The target was a DUF4911 domain-containing protein from Desulfuromonadales.

Target sequence: MLEKLYFIVSRKDIGYMRFILESYDGLLFMRTIDAAKGLIEVGFHPSRRQDALALLQSLTVEVGLEPADPPADLAEL

Starting nanobody, numbered sequentially along the chain: QVQLQESGGGLVQPGGSLRLSCAASGSISRFLFMGWYRQAPGKQREQVATITIDGNTAYADSVKGRFTISRDNAKNTVYLQMNSLKPEDTAVYYCNAWAPANRRGGGASWGQGTQVTVSS

Computed backbone of the complex, before any changes:
């Protein structure tokens, strides 16, 4: 069962985010929810939480991630 | 539903210090991220400092060595100690916290902001 976090990121950085996250084979799973708003979903397995959060924390500095709520209809899933 | 309230802002001279507090209406021990962001007039909000549930801290380059984030789970409070303040630090400072969206009460929580003005 994945834990899921939502972030706002600049649209120009979405591709960079995907490239970086895919480099960490299986640590973080990214989905673009709303490309126009820059809303992304990032999932991780709870057993990898410390490593996942450390990577997300460094990306917050590098690309300016802002924590966000999911869209209301996605929160029902 | 956790509510966050910032305090400790004000007017200070360059080189001065301020300590911001972010008091939560409930337990902060389960938030995965807590942090401070700031927004200057006409600019996008930017990350200043974050602290994870595991205690790891990170800082924007512009504040490294001058600002320190900490959390006190017993008091449900996150602090930002700001030393050697510069006019460029002038902004509204926001506290935030994040819990996983797949839990009840999950998602992002933001405070209302506190003004910090650094001017001679």
């Amino acid at each position: 069962m994945l834990e899921k976090l939502y972030f706002i990121v600049s649209r120009k950085d979405i591709g960079y985010m995907r490239f970086i996250l895919e480099s960490y084979d299986g640590l973080l799973f990214m989905r673009t929810i709303d490309a126009a708003k820059g809303l992304i979903e990032v999932g991780f397995h709870p057993s990898r939480r410390q490593d996942a959060l450390a990577l997300l924390q460094s990306l917050t500095v590098e690309v300016g991630l802002e924590p966000a709520d999911p869209p209301a209809d996605l929160a029902e899933l | 539903q956790v509510q966050l309230q910032e305090s400790g802002g004000g007017l200070v001279q360059p080189g001065g210090s301020l300590r911001l507090s972010c008091a939560a209406s409930g337990s902060i021990s389960r938030f995965l991220f807590m942090g401070w962001y700031r927004q200057a007039p006409g600019k996008q909000r930017e990350q200043v400092a974050t602290i994870t549930i595991d205690g790891n801290t990170a800082y924007a380059d512009s504040v490294k060595g001058r600002f320190t984030i900490s959390r006190d789970n017993a008091k449900n409070t996150v602090y930002l100690q700001m030393n050697s303040l510069k006019p460029e630090d002038t902004a509204v400072y926001y506290c935030n916290a994040w819990a996983p969206a797949n839990r009840r009460g999950g998602g992002a929580s933001w405070g209302q902001g506190t003004q910090v003005t650094v001017s001679s």

All structures and binding effects described here were computed, and none was tested by experiment.

## Trial 1: Positions 58 and 102

The changes p.Ala58Thr + p.Asn102Ala weakened the modelled interaction. In CDR2, threonine lay against target Gln57 as alanine had. In CDR3, replacing the Asn102 amide removed a hydrogen bond to the backbone of target Leu2. Binder Thr50 also lost its backbone hydrogen bond to Gln57, and binder Pro100 left target Glu3. Either change could have been responsible, and the starting design remained the baseline.

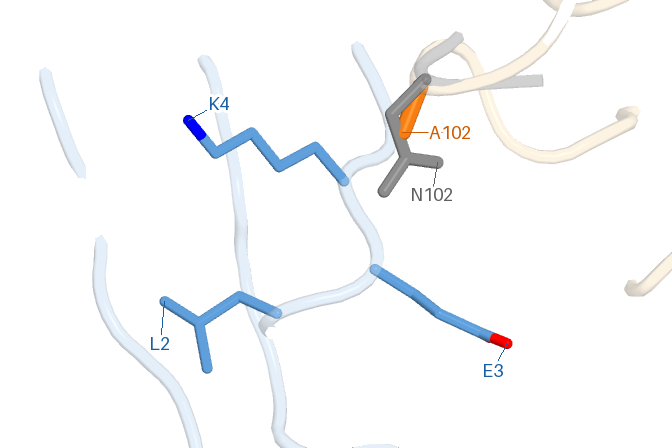
The p.Asn102Ala change beside target Leu2, Glu3 and Lys4, with the old side chain gray, the new one orange and target residues blue. The close-ups each come from a single predicted structure, whose polar contacts are dashed; the text counts only contacts that most of the models share.

## Trial 2: Position 33

With p.Phe33Leu, the modelled interaction was essentially unchanged. This CDR1 phenylalanine had rested on Leu53, Leu56 and Gln57 of a target helix, whereas leucine only grazed target Phe7. The ring's contacts therefore seemed dispensable, although the change was not kept.

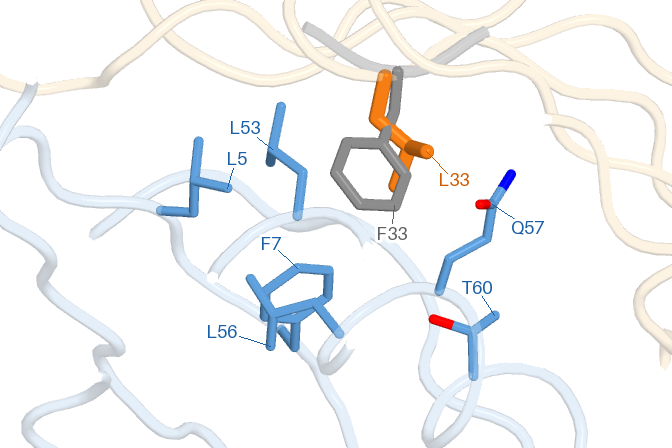
The p.Phe33Leu change with target Phe7, Leu53, Leu56 and Gln57.

## Trial 3: Position 100

The modelled interaction became weaker with p.Pro100Tyr in CDR3. Tyrosine still met target Glu3, but binder Ala101 lost contact with target Pro70, and binder Asn102 lost its bond to the target's Leu2 backbone. Proline restricts backbone rotation and may have held these neighbours in place, so that exchanging it disturbed the loop.

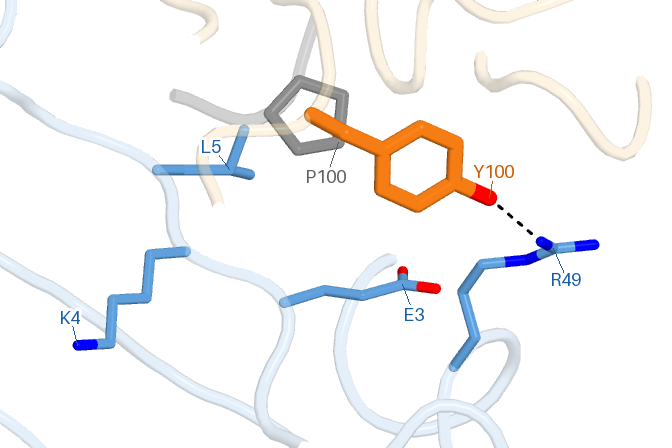
The p.Pro100Tyr change near target Glu3, Lys4 and Leu5.

## Trial 4: Positions 33 and 59

Combining p.Phe33Asn + p.Tyr59Phe made the modelled interaction much weaker. No reliable arrangement of the complex emerged, so new contacts could not be read. Asparagine put a polar amide where a ring had met target leucines, a plausible penalty. However, CDR2 residue 59, previously just brushing target Val61, lost its hydroxyl at the same time, and the effects could not be separated.

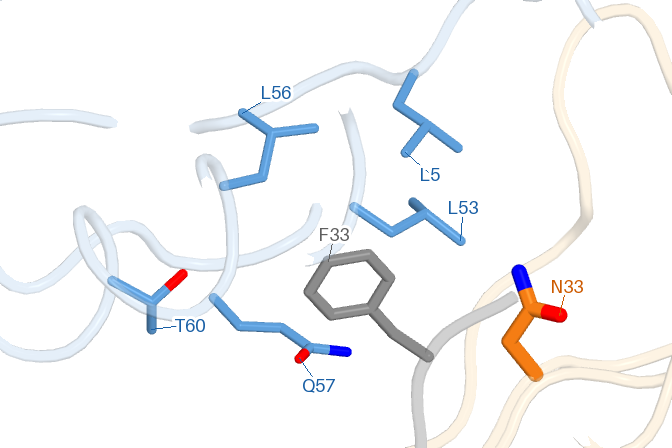
The p.Phe33Asn change with target Leu53, Leu56 and Gln57.

## Trial 5: Position 53

Introducing p.Ile53Trp into CDR2 gave a weaker modelled interaction. Isoleucine had touched target Arg49, and tryptophan reached target Leu53 as well. Yet binder Thr52 lost its hold on that leucine, and binder Asp54 gave up its salt bridge to Arg49 while trading packing on target Gln50 for a hydrogen bond. Binder Arg103 also came close to the similarly charged Arg49. The bulky ring apparently cost its neighbours more than it contributed.

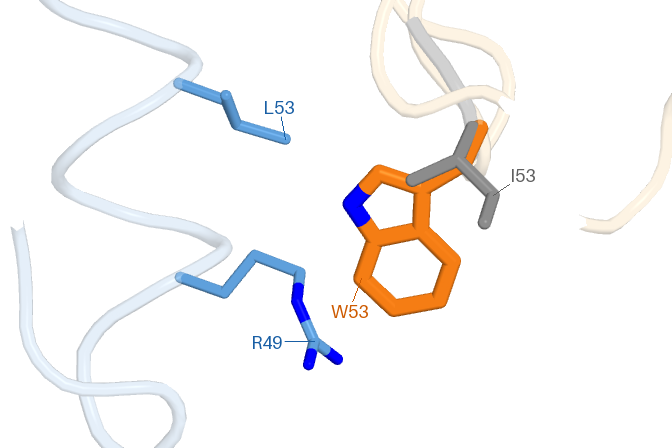
The p.Ile53Trp change beside target Arg49 and Leu53.

## Trial 6: Position 54

After p.Asp54Gly, the modelled interaction was weaker. The CDR2 aspartate had paired with the positive charge of target Arg49 and lain against target Gln50. Glycine, lacking a side chain, made no lasting contact, and binder Ile53 also parted from Arg49. Position 54 appeared to help anchor the loop to this helix.

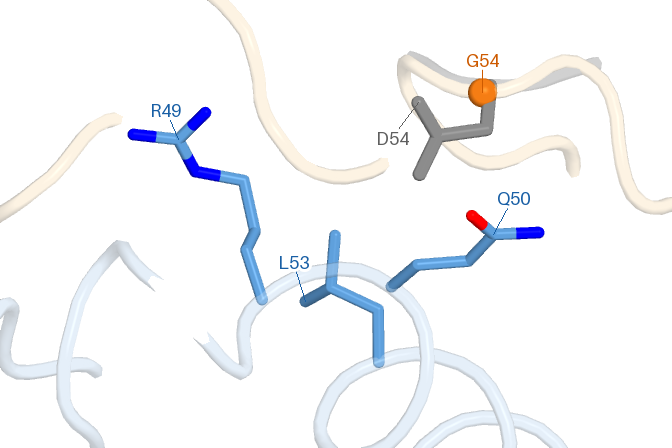
The p.Asp54Gly change with target Arg49, Gln50 and Leu53.

## Trial 7: Positions 57 and 98

The pair p.Thr57Ala + p.Trp98Gly made little difference to the modelled interaction. Binder residue 57, in CDR2, only skimmed target Gln57 in either form. In CDR3, Trp98 had leaned on target Pro67, while glycine hardly reached Pro67 or target Leu5. Binder Phe33 also lost contact with target Leu53. The contacts did not explain why removing so large a ring was tolerated, and the baseline stood.

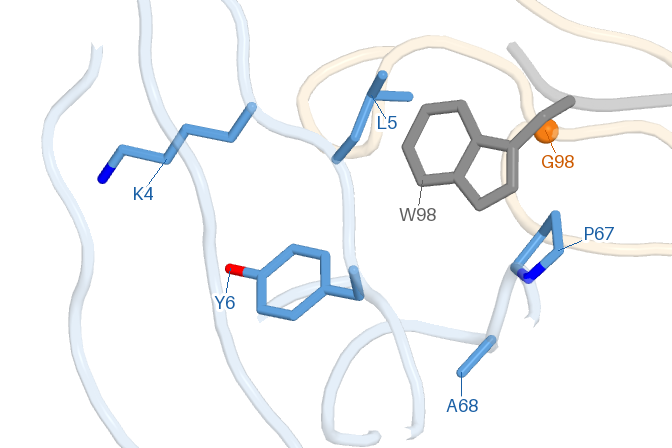
The p.Trp98Gly change near target Leu5 and Pro67.

## Trial 8: Positions 33 and 108

The modelled interaction held about level with p.Phe33Met + p.Ala108Ser. Of the ring's former partners, methionine retained only target Gln57. In CDR3, serine kept the backbone hydrogen bond to target Asp69 and added a side-chain one, but gave up alanine's packing on target Pro67 and Ala68. Framework Tyr37 of the binder lost its bond to the target's Leu65 backbone. Gains and losses may have cancelled, and neither change was retained.

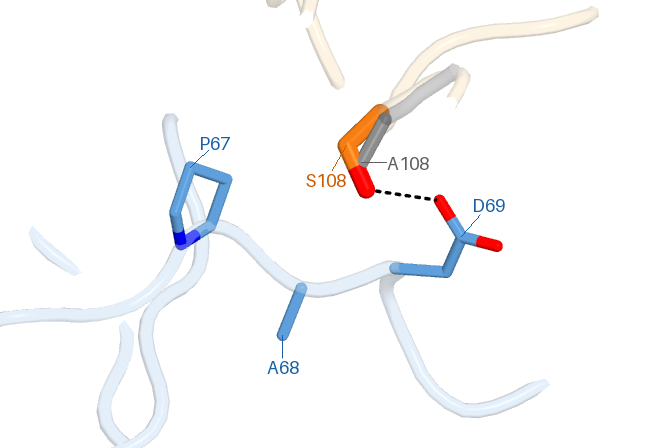
The p.Ala108Ser change beside target Pro67, Ala68 and Asp69.

## Trial 9: Position 108

On its own, p.Ala108Asn left the modelled interaction much as it was. Asparagine preserved the backbone bond to target Asp69 and the contact with Pro67, though not that with Ala68. Binder Tyr37 again lost its bond to target Leu65. A modest polar side chain was thus accommodated without benefit, and alanine stayed.

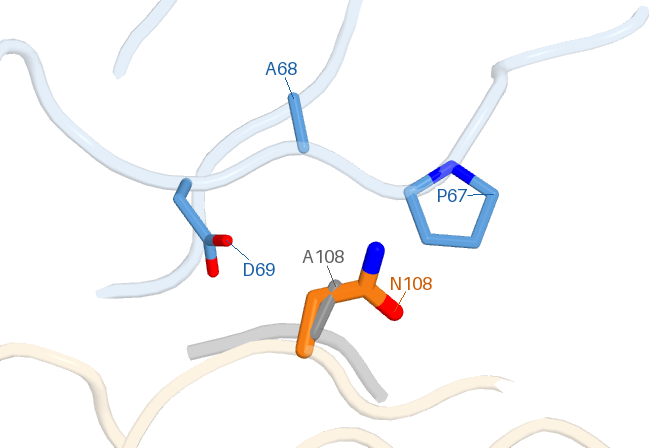
The p.Ala108Asn change with target Pro67, Ala68 and Asp69.

## Trial 10: Positions 100 and 101

Together, p.Pro100Leu + p.Ala101Gly weakened the modelled interaction. Leucine maintained contact with target Glu3. Ala101, however, had bonded backbone to backbone with target Lys4 and nestled against Tyr6 and Pro70, and glycine kept none of this. Binder residues 52 to 54 also lost contacts, including the salt bridge to target Arg49. Both changes permit more backbone motion, so a looser CDR3 was a reasonable explanation.

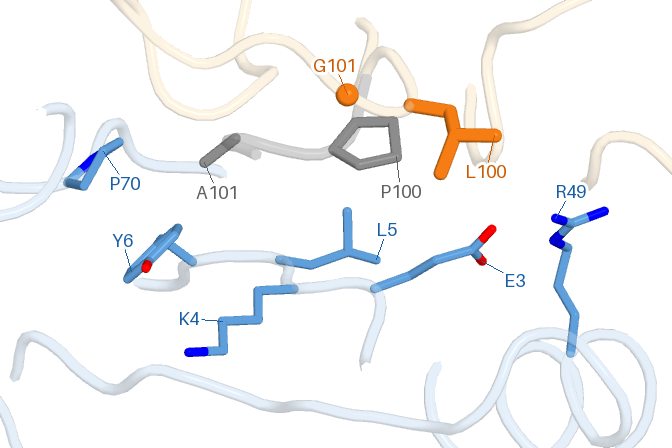
The p.Pro100Leu + p.Ala101Gly changes near target Glu3, Lys4, Tyr6 and Pro70.

## Trial 11: Position 33

A weaker modelled interaction followed p.Phe33Tyr. Tyrosine stayed against target Gln57 and formed a hydrogen bond to target Thr60, but no longer lay on Leu53 or Leu56. Since leucine had shed that packing without penalty, the likelier problem was fitting a longer side chain with a polar tip into a largely nonpolar site.

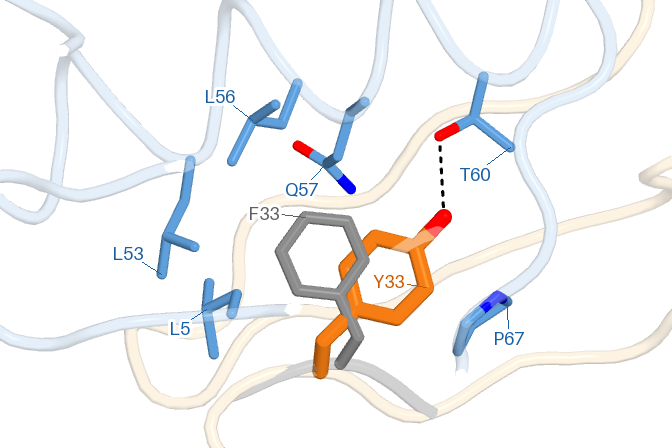
The p.Phe33Tyr change with target Leu53, Leu56, Gln57 and Thr60.

## Trial 12: Positions 53 and 108

With p.Ile53Trp + p.Ala108Met, the modelled interaction weakened sharply. The complex could not be placed with confidence. Tryptophan had already been unfavourable alone, and the steeper decline suggested that methionine added to the harm, perhaps because its long side chain fitted poorly where alanine had sat against target Pro67 and Ala68.

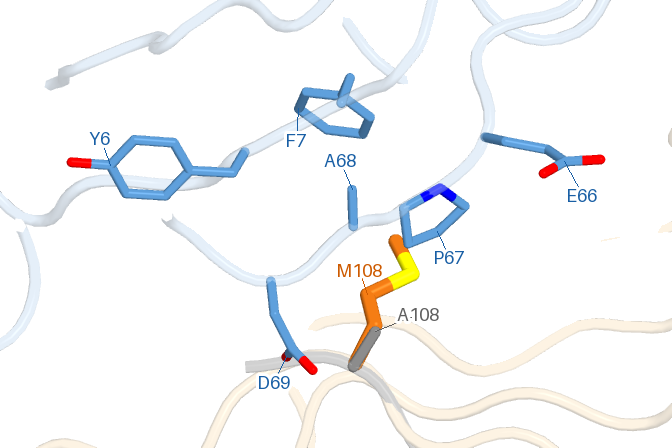
The p.Ala108Met change, overlaid on the earlier design's pose, near target Pro67, Ala68 and Asp69.

## Trial 13: Position 33

The change p.Phe33Val strengthened the modelled interaction and gave a new baseline. Valine touched only target Leu53, relinquishing Leu56 and Gln57, so its own contacts did not explain the gain. In this design, however, binder Trp98 reached target Leu5 and Phe7 as well as Pro67. A compact, nonpolar residue at 33 may have left room for that ring to settle against the target's strand.

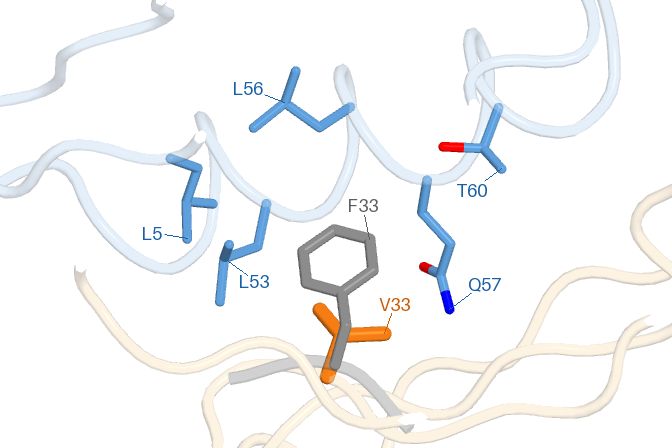
The p.Phe33Val change beside target Leu5, Leu53, Leu56 and Gln57.

## Trial 14: Position 98

On the Val33 baseline, p.Trp98Gly produced a far weaker modelled interaction. Glycine removed the side chain covering target Leu5, Phe7 and Pro67, and no dependable pose remained. The same change had been tolerated in trial 7, alongside Phe33 and Ala57. Possibly the interface could spare bulk at either 33 or 98, but losing both left the hydrophobic patch unfilled.

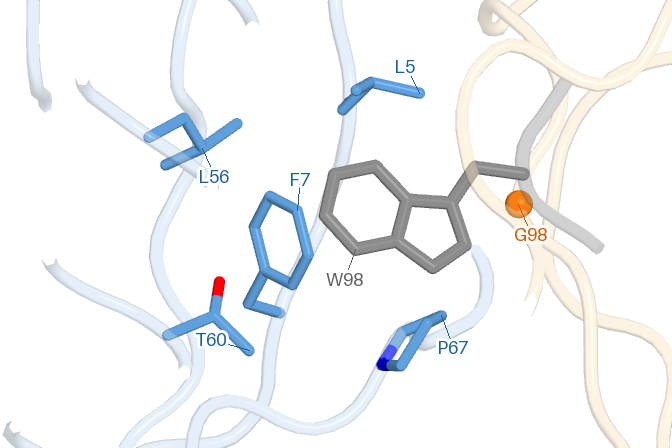
The p.Trp98Gly change with target Leu5, Phe7 and Pro67.

## Trial 15: Position 54

The modelled interaction weakened greatly with p.Asp54Ala. A methyl group could not replace the salt bridge to target Arg49, and the complex had no trustworthy pose. As with glycine, a very small residue seemed unable to secure this part of CDR2.

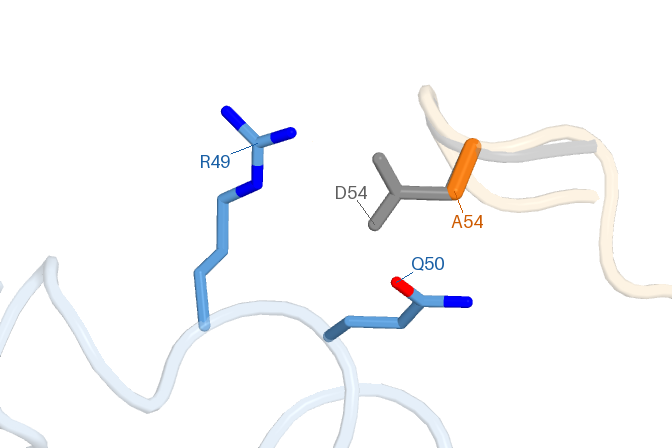
The p.Asp54Ala change, superimposed on the earlier design's pose, beside target Arg49 and Gln50.

## Trial 16: Positions 54 and 98

With p.Asp54Tyr + p.Trp98Leu, the modelled interaction grew stronger, and both changes entered the baseline. Tyrosine replaced the salt bridge with a hydrogen bond to target Arg49 and spread across Arg49, Gln50 and Leu53. Leucine preserved tryptophan's hydrophobic contacts with target Leu5, Phe7 and Pro67. Binder Leu32 lost contact with target Leu5, and binder Ile53 with Arg49. Neither change was tested alone, but the result showed that a negative charge at 54 and an aromatic ring at 98 were not obligatory.

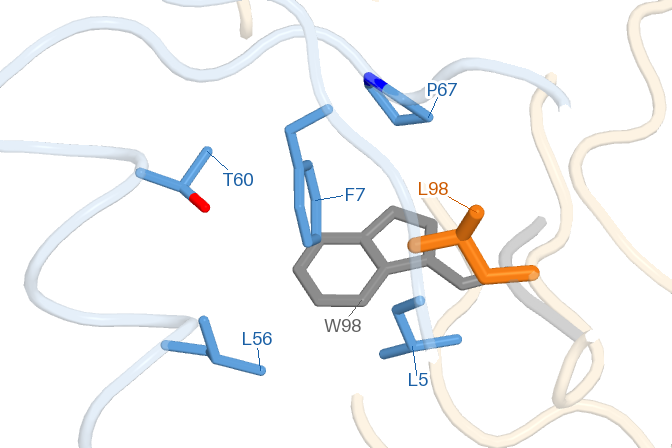
The p.Trp98Leu change near target Leu5, Phe7 and Pro67.

## Trial 17: Positions 103 and 108

The CDR3 changes p.Arg103Lys + p.Ala108Val left the modelled interaction much weaker. No convincing pose was found. Arg103 had made no persistent target contact, and lysine conserved its charge. Suspicion therefore fell on the branched valine, which may have crowded target Pro67 and Ala68 or disturbed the backbone bond to Asp69, although an effect of lysine on the loop could not be excluded.

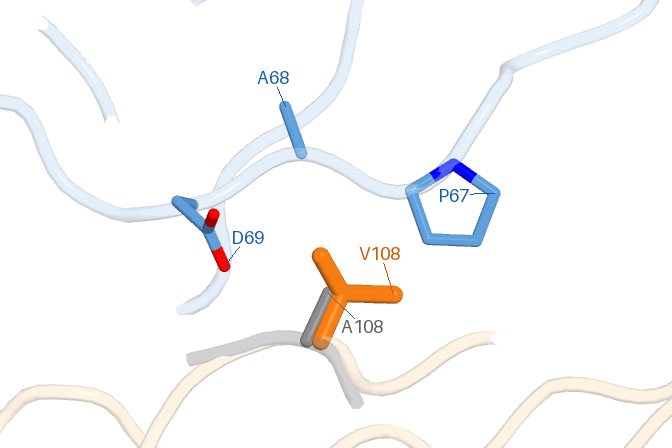
The p.Ala108Val change with target Pro67, Ala68 and Asp69.

## Trial 18: Position 54

A large weakening of the modelled interaction followed p.Tyr54Gln. The pose became too uncertain to assign contacts. Glutamine can form hydrogen bonds, but it offered neither aspartate's charge nor the broad ring that tyrosine had laid across target Arg49, Gln50 and Leu53. Polarity alone appeared insufficient, and Tyr54 was retained.

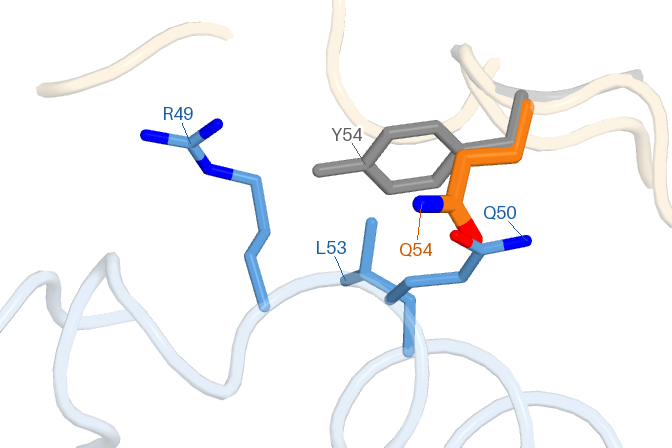
The p.Tyr54Gln change, placed on the earlier design's pose, near target Arg49, Gln50 and Leu53.

## The resulting design

The best design, from trial 16, carried p.Phe33Val + p.Asp54Tyr + p.Trp98Leu. Its modelled interaction was much stronger than that of the starting nanobody, with moderate confidence in the predicted interface.

Its sequence was: QVQLQESGGGLVQPGGSLRLSCAASGSISRFLVMGWYRQAPGKQREQVATITIYGNTAYADSVKGRFTISRDNAKNTVYLQMNSLKPEDTAVYYCNALAPANRRGGGASWGQGTQVTVSS

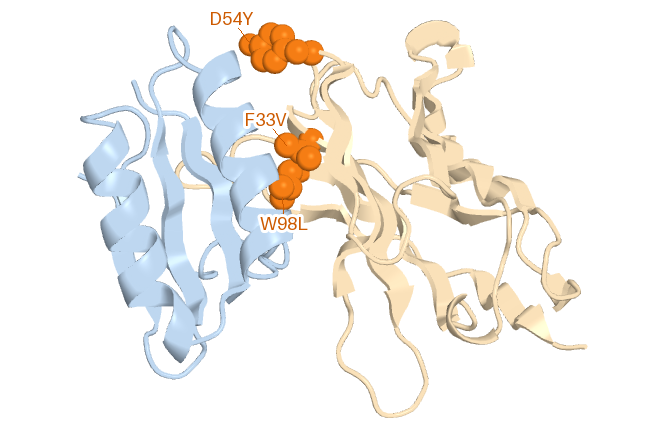
The whole final complex, with the target pale blue, the binder pale orange and side chains differing from the start as orange spheres.

## What the predictions favoured

Along the target's helix, the predictions favoured a binder residue 54 able to engage Arg49: tyrosine in the best design, or aspartate through its charge, but not glycine, alanine or glutamine. Binder Leu32 and Thr52 packed against target Leu53, while Thr50 and Asn56 hydrogen-bonded to target Gln57. Isoleucine was preferable to tryptophan at binder position 53.

Over target Leu5, Phe7 and Pro67, they favoured a substantial hydrophobic residue at binder position 98, leucine or tryptophan, paired with a compact valine at 33. Val33 had no firm target contact in the final model, so its benefit was probably indirect. Tyrosine at 33, and glycine at 98 in combination with Val33, were choices to avoid.

At the target's strand, the predictions supported keeping binder Pro100 and Ala101, with the backbone bond to target Lys4. Along the target's loop, the binder's framework Arg45 paired with Glu66, and Tyr37 and Trp110 rested on Pro67. Position 108 accepted alanine, serine or asparagine, each preserving the backbone bond to target Asp69. Methionine and valine there appeared only in much weaker paired variants, so the predictions favoured leaving alanine in place.